Shaping a nanobody against a thioredoxin-like protein

The target is a thioredoxin-like fold domain-containing protein, possibly a single domain of it: MTNIKILTMPGCAHCPEAKELAFKMKEEMPDLMVEVIDVSKHPEVAVQYQLMSAPGIVVNDKLEWAGGVPKENDLREKLKSY

The starting design is a nanobody of 119 residues: QVQLQESGGGLVQAGGSLRLSCAASGSIERFFMMGWYRQAPGKLRELVAAIIISGRAGYADSVKGRFTISRDNAKNTVYLQMNSLKAEDTAVYYCNAIEDEDDKNYPYWGQGTQVTVSS

Predicted structure:
């Protein structure tokens, strides 16, 4: 089962877009697990994934993108590779 | 624009302690998260400790139990207490702060302070 975590911070301009993209992928892949985690309330998560800028996009416990939102096709292909 | 200035680095023997300070030019209450990173030659920069405005902190496994991050809002300063130092802690240590401004996160970085742990 593939899991995606969207790591957010307050004031993160691209975090709404990252969340929308993740939920769009869940509509295409109903078994996809989507979590949204505000690292300003969970500093241990920021350290765990070595997040330096939001949004963070974690796929199956690996930080794949940070500081921006991937193109939709790039995220889709990453998710399908599992 | 806020400036961050680290201090407190130096040469210390293994098993010793150092306290790093990160002084901000303005109120640190505007930052929702501050942290300490380190980078040794030939290695990637590593986030070792982070602290949020409530005072809750997170630590990398490599430093857990030995390092403590804390904040003093009255002095606009964040500290990193480093105990039981090891040679592998040798690195340049950077202070980092993240501010919420107009739906953008603005990371601020200090210039770094060298910590050298001799065996």
């Amino acid at each position: 089962m593939t899991n995606i975590k969207i790591l957010t911070m307050p004031g993160c301009a691209h975090c709404p877009e990252a969340k929308e993209l993740a939920f769009k992928m869940k509509e295409e892949m109903p078994d996809l697990m989507v979590e949204v985690i505000d690292v300003s309330k969970h500093p241990e998560v920021a350290v765990q994934y070595q997040l330096m800028s939001a949004p963070g996009i974690v796929v199956n416990d690996k930080l794949e993108w940070a500081g921006g939102v991937p193109k939709e096709n790039d995220l889709r292909e990453k998710l399908k590779s599992y | 624009q806020v400036q961050l200035q680290e201090s407190g680095g130096g040469l210390v023997q293994a098993g010793g302690s150092l306290r790093l300070s990160c002084a901000a030019s303005g109120s640190i209450e505007r930052f929702f998260m501050m942290g300490w990173y380190r980078q040794a030659p030939g290695k990637l920069r590593e986030l070792v400790a982070a602290i949020i405005i409530s005072g809750r902190a997170g630590y990398a496994d490599s430093v857990k139990g030995r390092f403590t991050i804390s904040r003093d809002n009255a002095k606009n300063t964040v500290y990193l207490q480093m105990n039981s130092l090891k040679a592998e802690d040798t690195a340049v240590y950077y202070c980092n702060a993240i501010e919420d401004e107009d739906d953008k996160n603005y990371p601020y970085w200090g210039q770094g302070t060298q910590v050298t742990v001799s065996s």

Numbering runs sequentially along each chain, not by an antibody scheme. All structures and changes in binding described here are predictions, not measurements.

The nanobody's CDR1 rests F32 on target M9, P10 and S40, and M33 on target A46. In CDR2, I52 lies against target S40, K41 and P43, while R56 meets P43 and forms a salt bridge with E44. CDR3 places I98, D100 and D103 on target M9, G11 and A13, respectively. From the framework, Y37 and W109 contact target M52, and L47 touches target V47 and makes a backbone hydrogen bond to Q50.

Every mutation is in the binder. Each mutant is built on and compared with the reference, the best design so far.

Should I expect G58E to boost binding? G58, in CDR2, grazes target P43, E44 and V47.

Result: No, expect a steep decline. The mutant has no reliable modelled pose. Glutamate probably needs room that glycine does not, and it would bring negative charge near target E44.

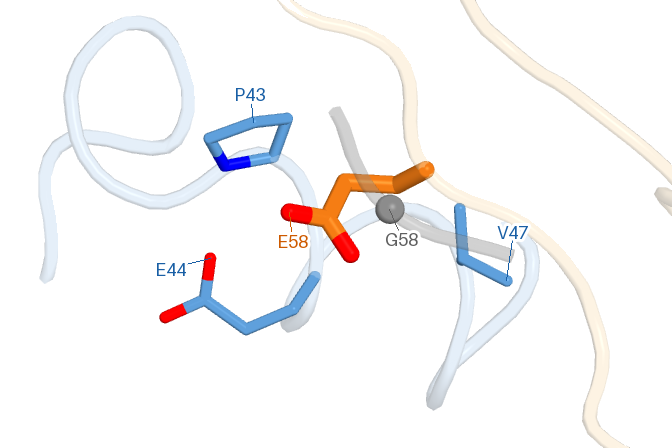
G58E beside target P43, E44 and V47, with the old side chain gray, the new one orange and the target's residues blue. The close-ups each come from a single predicted structure, whose polar contacts are dashed; the text counts only contacts that most of the models share.

How does F32V stack up against the reference? The CDR1 phenylalanine rests on target M9, P10 and S40.

Result: Roughly level in predicted binding, so the reference stays. Valine only brushes target S40, while binder M33 gains contact with target P43. The aromatic ring appears dispensable, or its loss is offset.

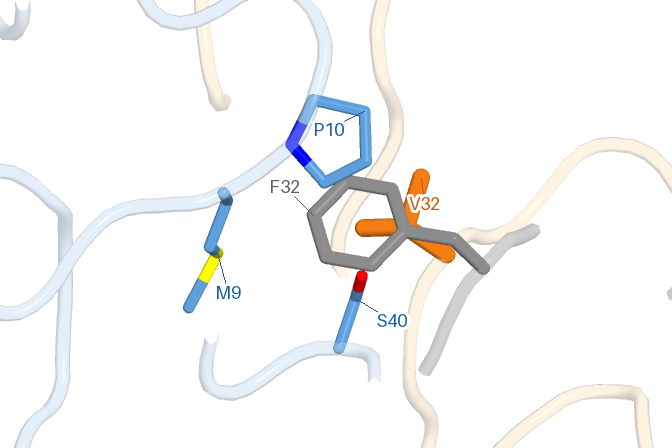
F32V with target M9, P10 and S40.

Would you expect D100N to loosen the binder's hold? This CDR3 aspartate lies against target G11.

Result: No, the predicted hold tightens, and this mutant becomes the reference. Asparagine touches target P10 as well as G11, and binder N105 reaches target M9, although binder D103 leaves target A13. A neutral amide probably costs less than a charged carboxylate to bury against this uncharged stretch.

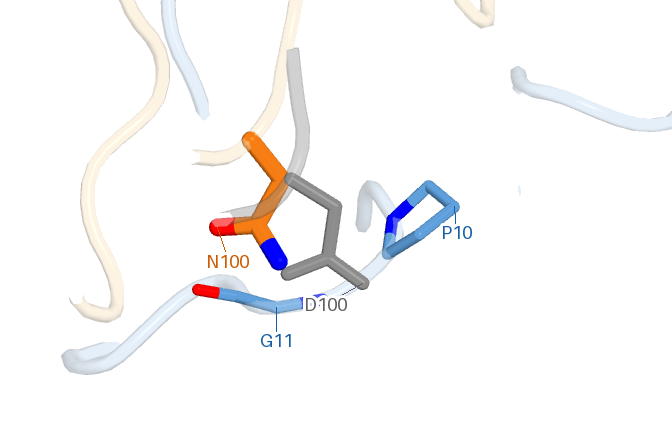
D100N with target P10 and G11.

Should I expect A57L and G58L together to boost binding? In CDR2, A57 skims target P43, and G58 skims P43, E44 and V47.

Result: No, a large decline is predicted, and no dependable pose emerges. The leucines may crowd the target's helix. Their effects cannot be separated, but trouble at 58 would agree with G58E.

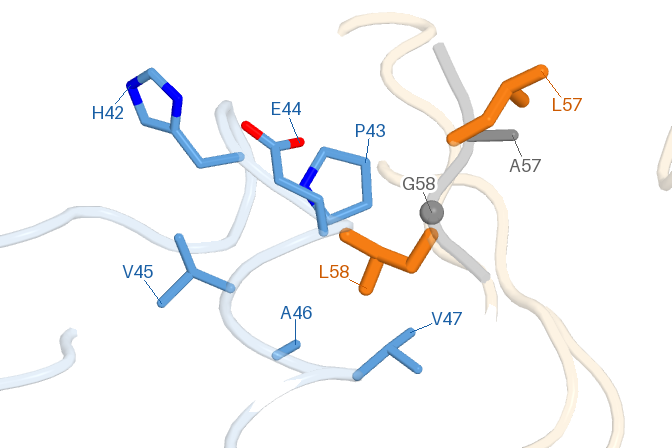
A57L and G58L laid onto the earlier design's pose, near target P43, E44 and V47.

How does N100I with N105V compare with the reference? In CDR3, N100 contacts target P10 and G11, while N105 touches M9 and hydrogen-bonds to the P10 backbone.

Result: Far behind in predicted binding. I100 still contacts P10 and G11, but V105 loses the M9 contact and the hydrogen bond, merely grazing target C12. Those losses may matter, or two beta-branched side chains may distort the loop. Neither mutation can be singled out.

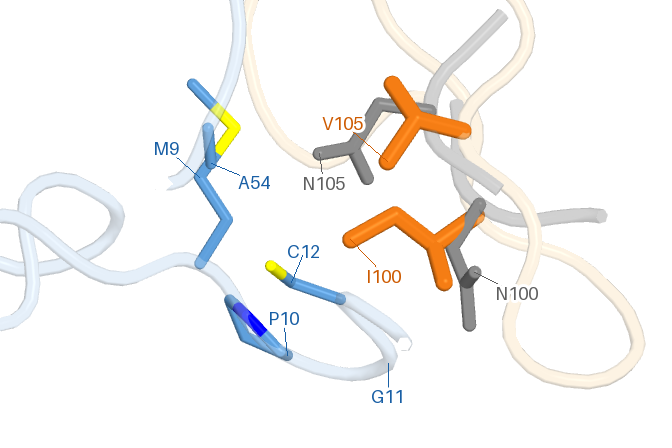
N100I and N105V with target M9, P10, G11 and C12.

Would you expect A50W to loosen the hold? A50, in CDR2, makes light contact with target P43 and V47.

Result: Yes, the predicted hold loosens greatly, and the binder finds no convincing pose. The space facing this helix is probably too shallow for tryptophan.

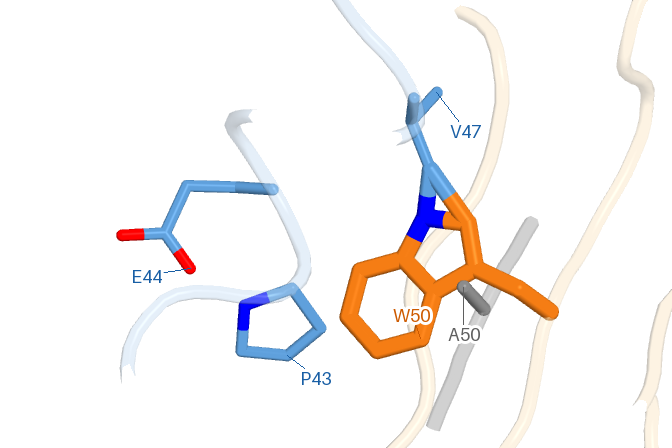
A50W with target P43, E44 and V47.

Should I expect I52M with R56Q to boost binding? In CDR2, I52 sits on target S40, K41 and P43, and R56 touches P43 and pairs with the charge of E44.

Result: No, expect a sharp decline. Methionine keeps S40 and P43 but loses K41, and glutamine keeps only P43. CDR3 contacts shift too: I98 reaches target M52, N100 leaves P10, and N105 trades M9 for a hydrogen bond to the A54 backbone. This pair alone cannot show which mutation is responsible.

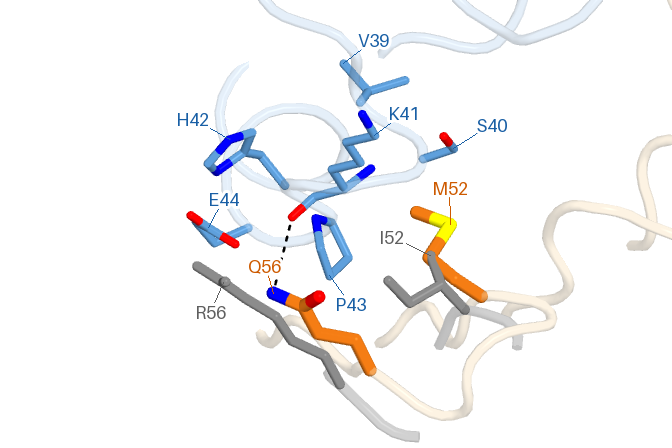
I52M and R56Q with target S40, K41, P43 and E44.

How does I52P stack up against the reference? The CDR2 isoleucine nestles against target S40, K41 and P43.

Result: Far behind in predicted binding, with no trustworthy pose. Proline has less reach, restricts the backbone and lacks an amide hydrogen, so it may spoil both the packing and the shape of CDR2.

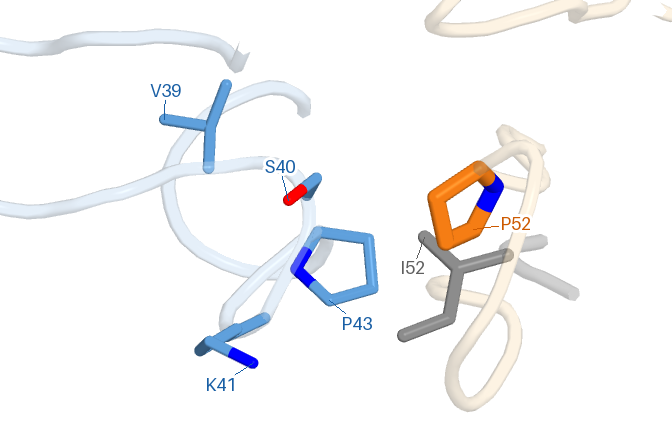
I52P with target S40, K41 and P43.

Would you expect R56Q alone to loosen the hold? The CDR2 arginine lies on target P43 and forms the salt bridge with E44.

Result: No, the predicted hold is about the same, and the reference stays. Glutamine keeps P43 and hydrogen-bonds to E44, apparently an adequate substitute for the charge pair. This points to I52M as the main cost in the earlier double mutant.

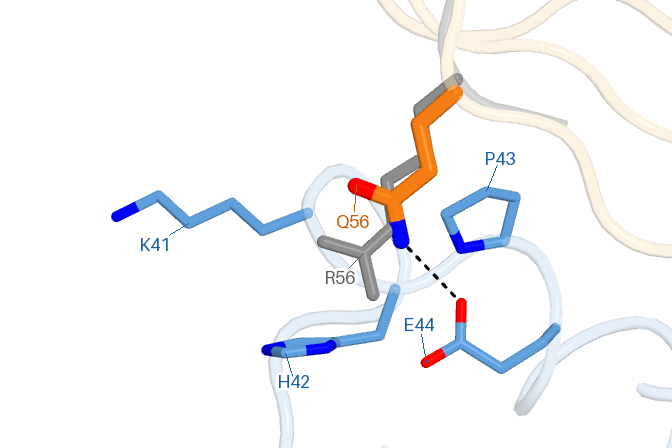
R56Q with target P43 and E44.

Should I expect F32I with P107Y to boost binding? F32, in CDR1, covers target M9, P10 and S40, while P107, in CDR3, has no lasting target contact.

Result: Yes, a boost is likely, and both mutations enter the reference. I32 lightly touches P10 and S40, and Y107 brushes target M9, M52, S53 and A54. Binder R56 gains a hydrogen bond to target H42, and I98 gains contact with M9 as N105 loses it. Tyrosine may help by reaching surface that proline cannot, but the credit belongs to the pair.

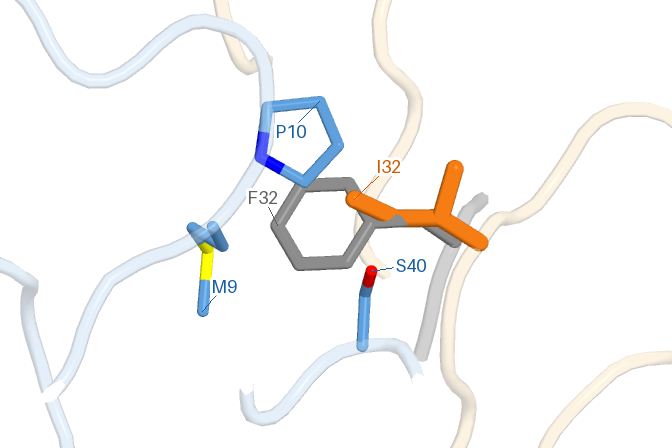
F32I with target M9, P10 and S40.

How does A57K compare with the reference? This CDR2 alanine only just reaches target P43.

Result: Behind it in predicted binding. Lysine grazes P43 and E44 without forming a salt bridge. These faint contacts do not explain the decline.

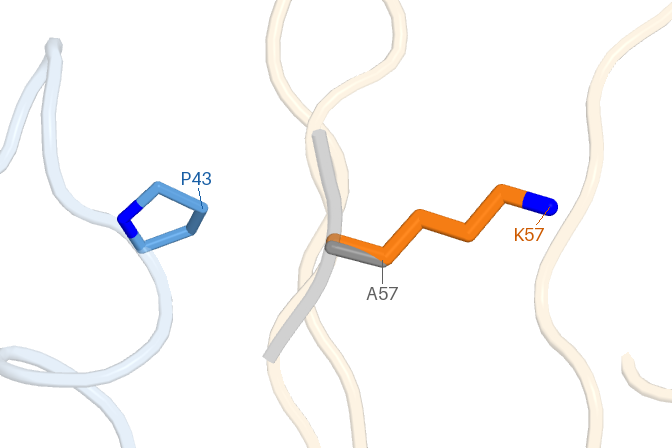
A57K with target P43.

Would you expect N105L to loosen the hold? In CDR3, N105 now touches target G11 and hydrogen-bonds to the P10 backbone.

Result: No, the predicted hold tightens, making this the reference. Leucine settles against target M9, G11 and C12. Binder Y107 gains a hydrogen bond to the target A54 backbone, while R56 loses its bond to H42. Nonpolar packing beside the sulfur-bearing side chains seems worth more than asparagine's hydrogen bond. The earlier valine, tried alongside N100I, may have been too short to do this.

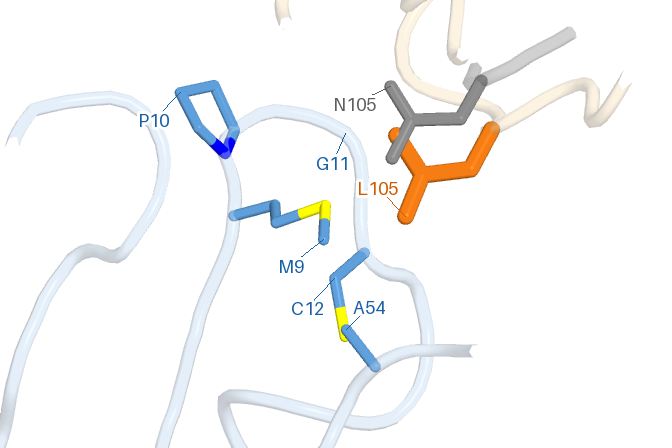
N105L with target M9, P10, G11 and C12.

Should I expect I52H with L105F to boost binding? I52, in CDR2, contacts target S40, K41 and P43, and L105, in CDR3, contacts M9, G11 and C12.

Result: No, expect a large decline. Histidine keeps P43 and hydrogen-bonds to the S40 backbone but loses K41. Phenylalanine keeps M9 but leaves G11 and C12 for target V39 and L51, with a backbone-to-backbone hydrogen bond to target M52. In CDR1, I32 loses M9, and M33 loses V39 and A46. Either ring, or both, may force this rearrangement.

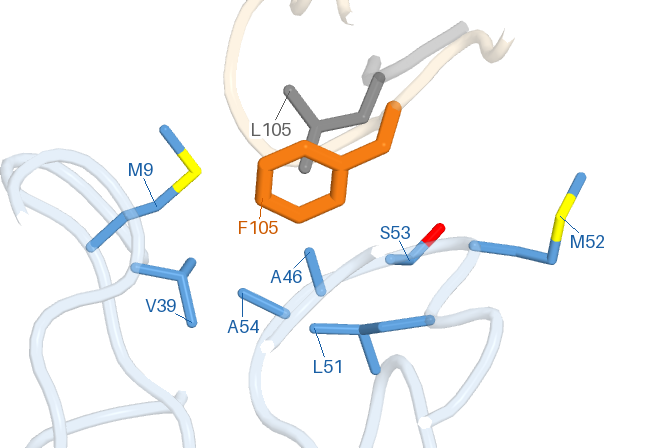
L105F with target M9, V39, L51 and M52, the old binder laid onto the new pose.

How does G58W stack up against the reference? The CDR2 glycine still skims target P43, E44 and V47.

Result: Far behind in predicted binding. Tryptophan lies against E44, but the binder adopts a different pose, suggesting that the original arrangement cannot accommodate it.

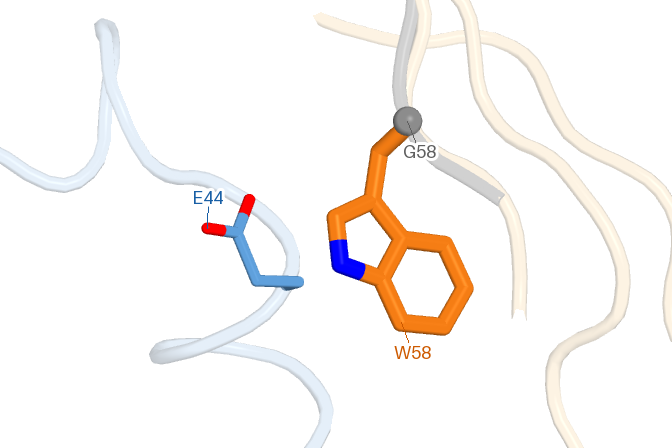
G58W with target E44, the old binder laid onto the new pose.

Would you expect Y107F to loosen the hold? The CDR3 tyrosine rests on target S53 and hydrogen-bonds to the A54 backbone.

Result: Yes, the predicted hold loosens. Phenylalanine loses both interactions and only grazes target M52, which binder W109 no longer contacts. Since the mutation removes just the hydroxyl, that group probably anchors the ring.

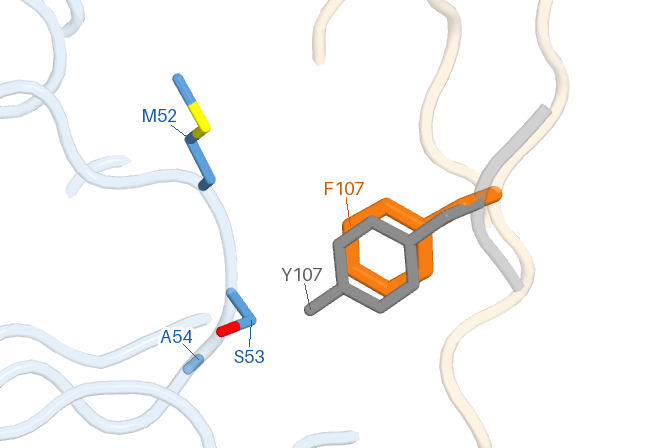
Y107F with target M52, S53 and A54.

Should I expect I52T with N100A to boost binding? I52, in CDR2, meets target S40, K41 and P43, and N100, in CDR3, meets P10.

Result: No, expect a decline. Threonine loses K41, and alanine only brushes P10 and G11. Binder K104 gains a backbone-to-backbone hydrogen bond with target G11, but I32 loses S40 and M33 loses A46. The smaller side chains probably pack less well, though their shares are unknown.

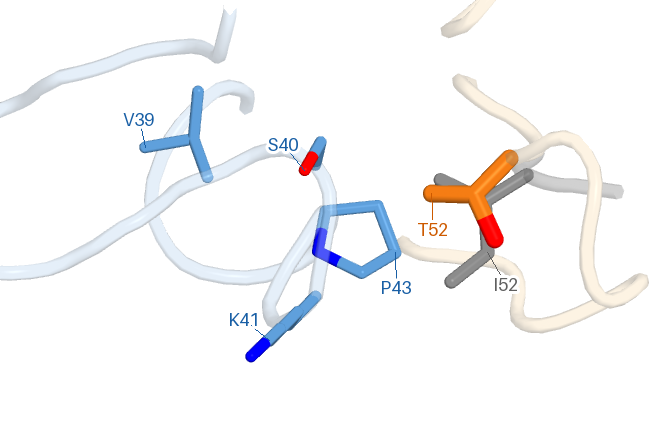
I52T with target S40, K41 and P43.

How does G58S compare with the reference? G58, in CDR2, lies just within reach of target P43, E44 and V47.

Result: Far behind in predicted binding. Serine keeps no consistent target contact. Even a small side chain seems too much here, whether because space is tight or because the backbone needs glycine's flexibility.

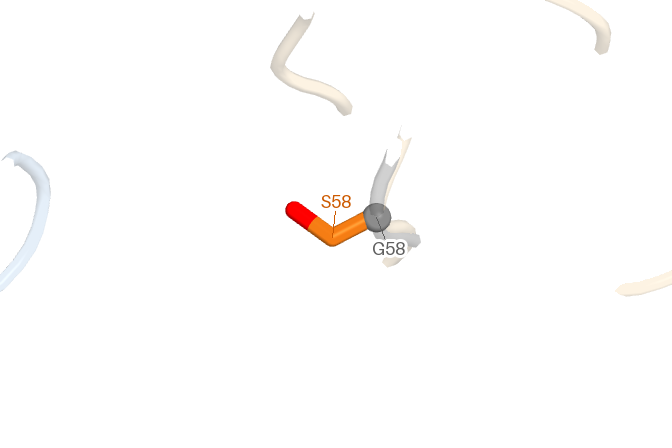
G58S, with the old binder laid onto the new pose and no target residue close enough to draw.

The best design overall carries F32I, D100N, N105L and P107Y. Its predicted binding is far better than that of the start, and its interface is modelled with confidence.

Its sequence is: QVQLQESGGGLVQAGGSLRLSCAASGSIERFIMMGWYRQAPGKLRELVAAIIISGRAGYADSVKGRFTISRDNAKNTVYLQMNSLKAEDTAVYYCNAIENEDDKLYYYWGQGTQVTVSS

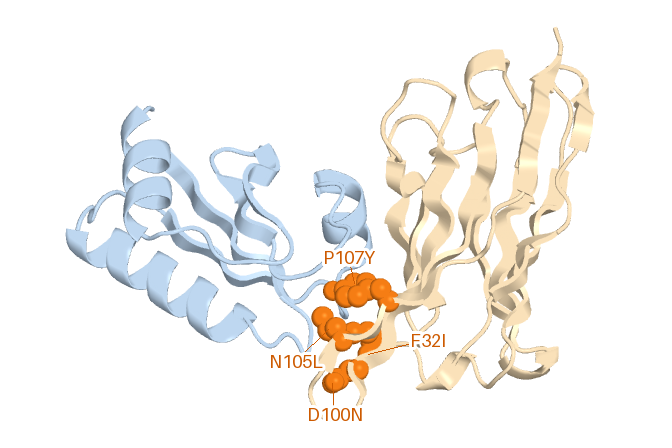
The whole final complex, with the target pale blue, the binder pale orange and the side chains that differ from the start as orange spheres.

What does this target want from a binder? Along the target loop from M9 to C12, the predictions favor uncharged CDR3 side chains: asparagine over aspartate at 100, and leucine at 105. They favor tyrosine at 107, whose hydroxyl appears to bond to the target A54 backbone. Around these, binder I32 and I98 contact target M9, M33 covers V39, P43 and A46, Y37 and W109 meet M52, and L47 meets V47 and Q50. Position 32 seems not to need a ring.

In CDR2, the predictions favor isoleucine at 52 against target S40, K41 and P43, and either arginine or glutamine at 56 as a polar partner for target E44. Facing the helix that bears P43 and V47, they favor staying small, with alanine at 50 and 57 and glycine at 58. The changes to avoid are added bulk on that face, especially any side chain at 58, replacement of I52 and loss of the Y107 hydroxyl.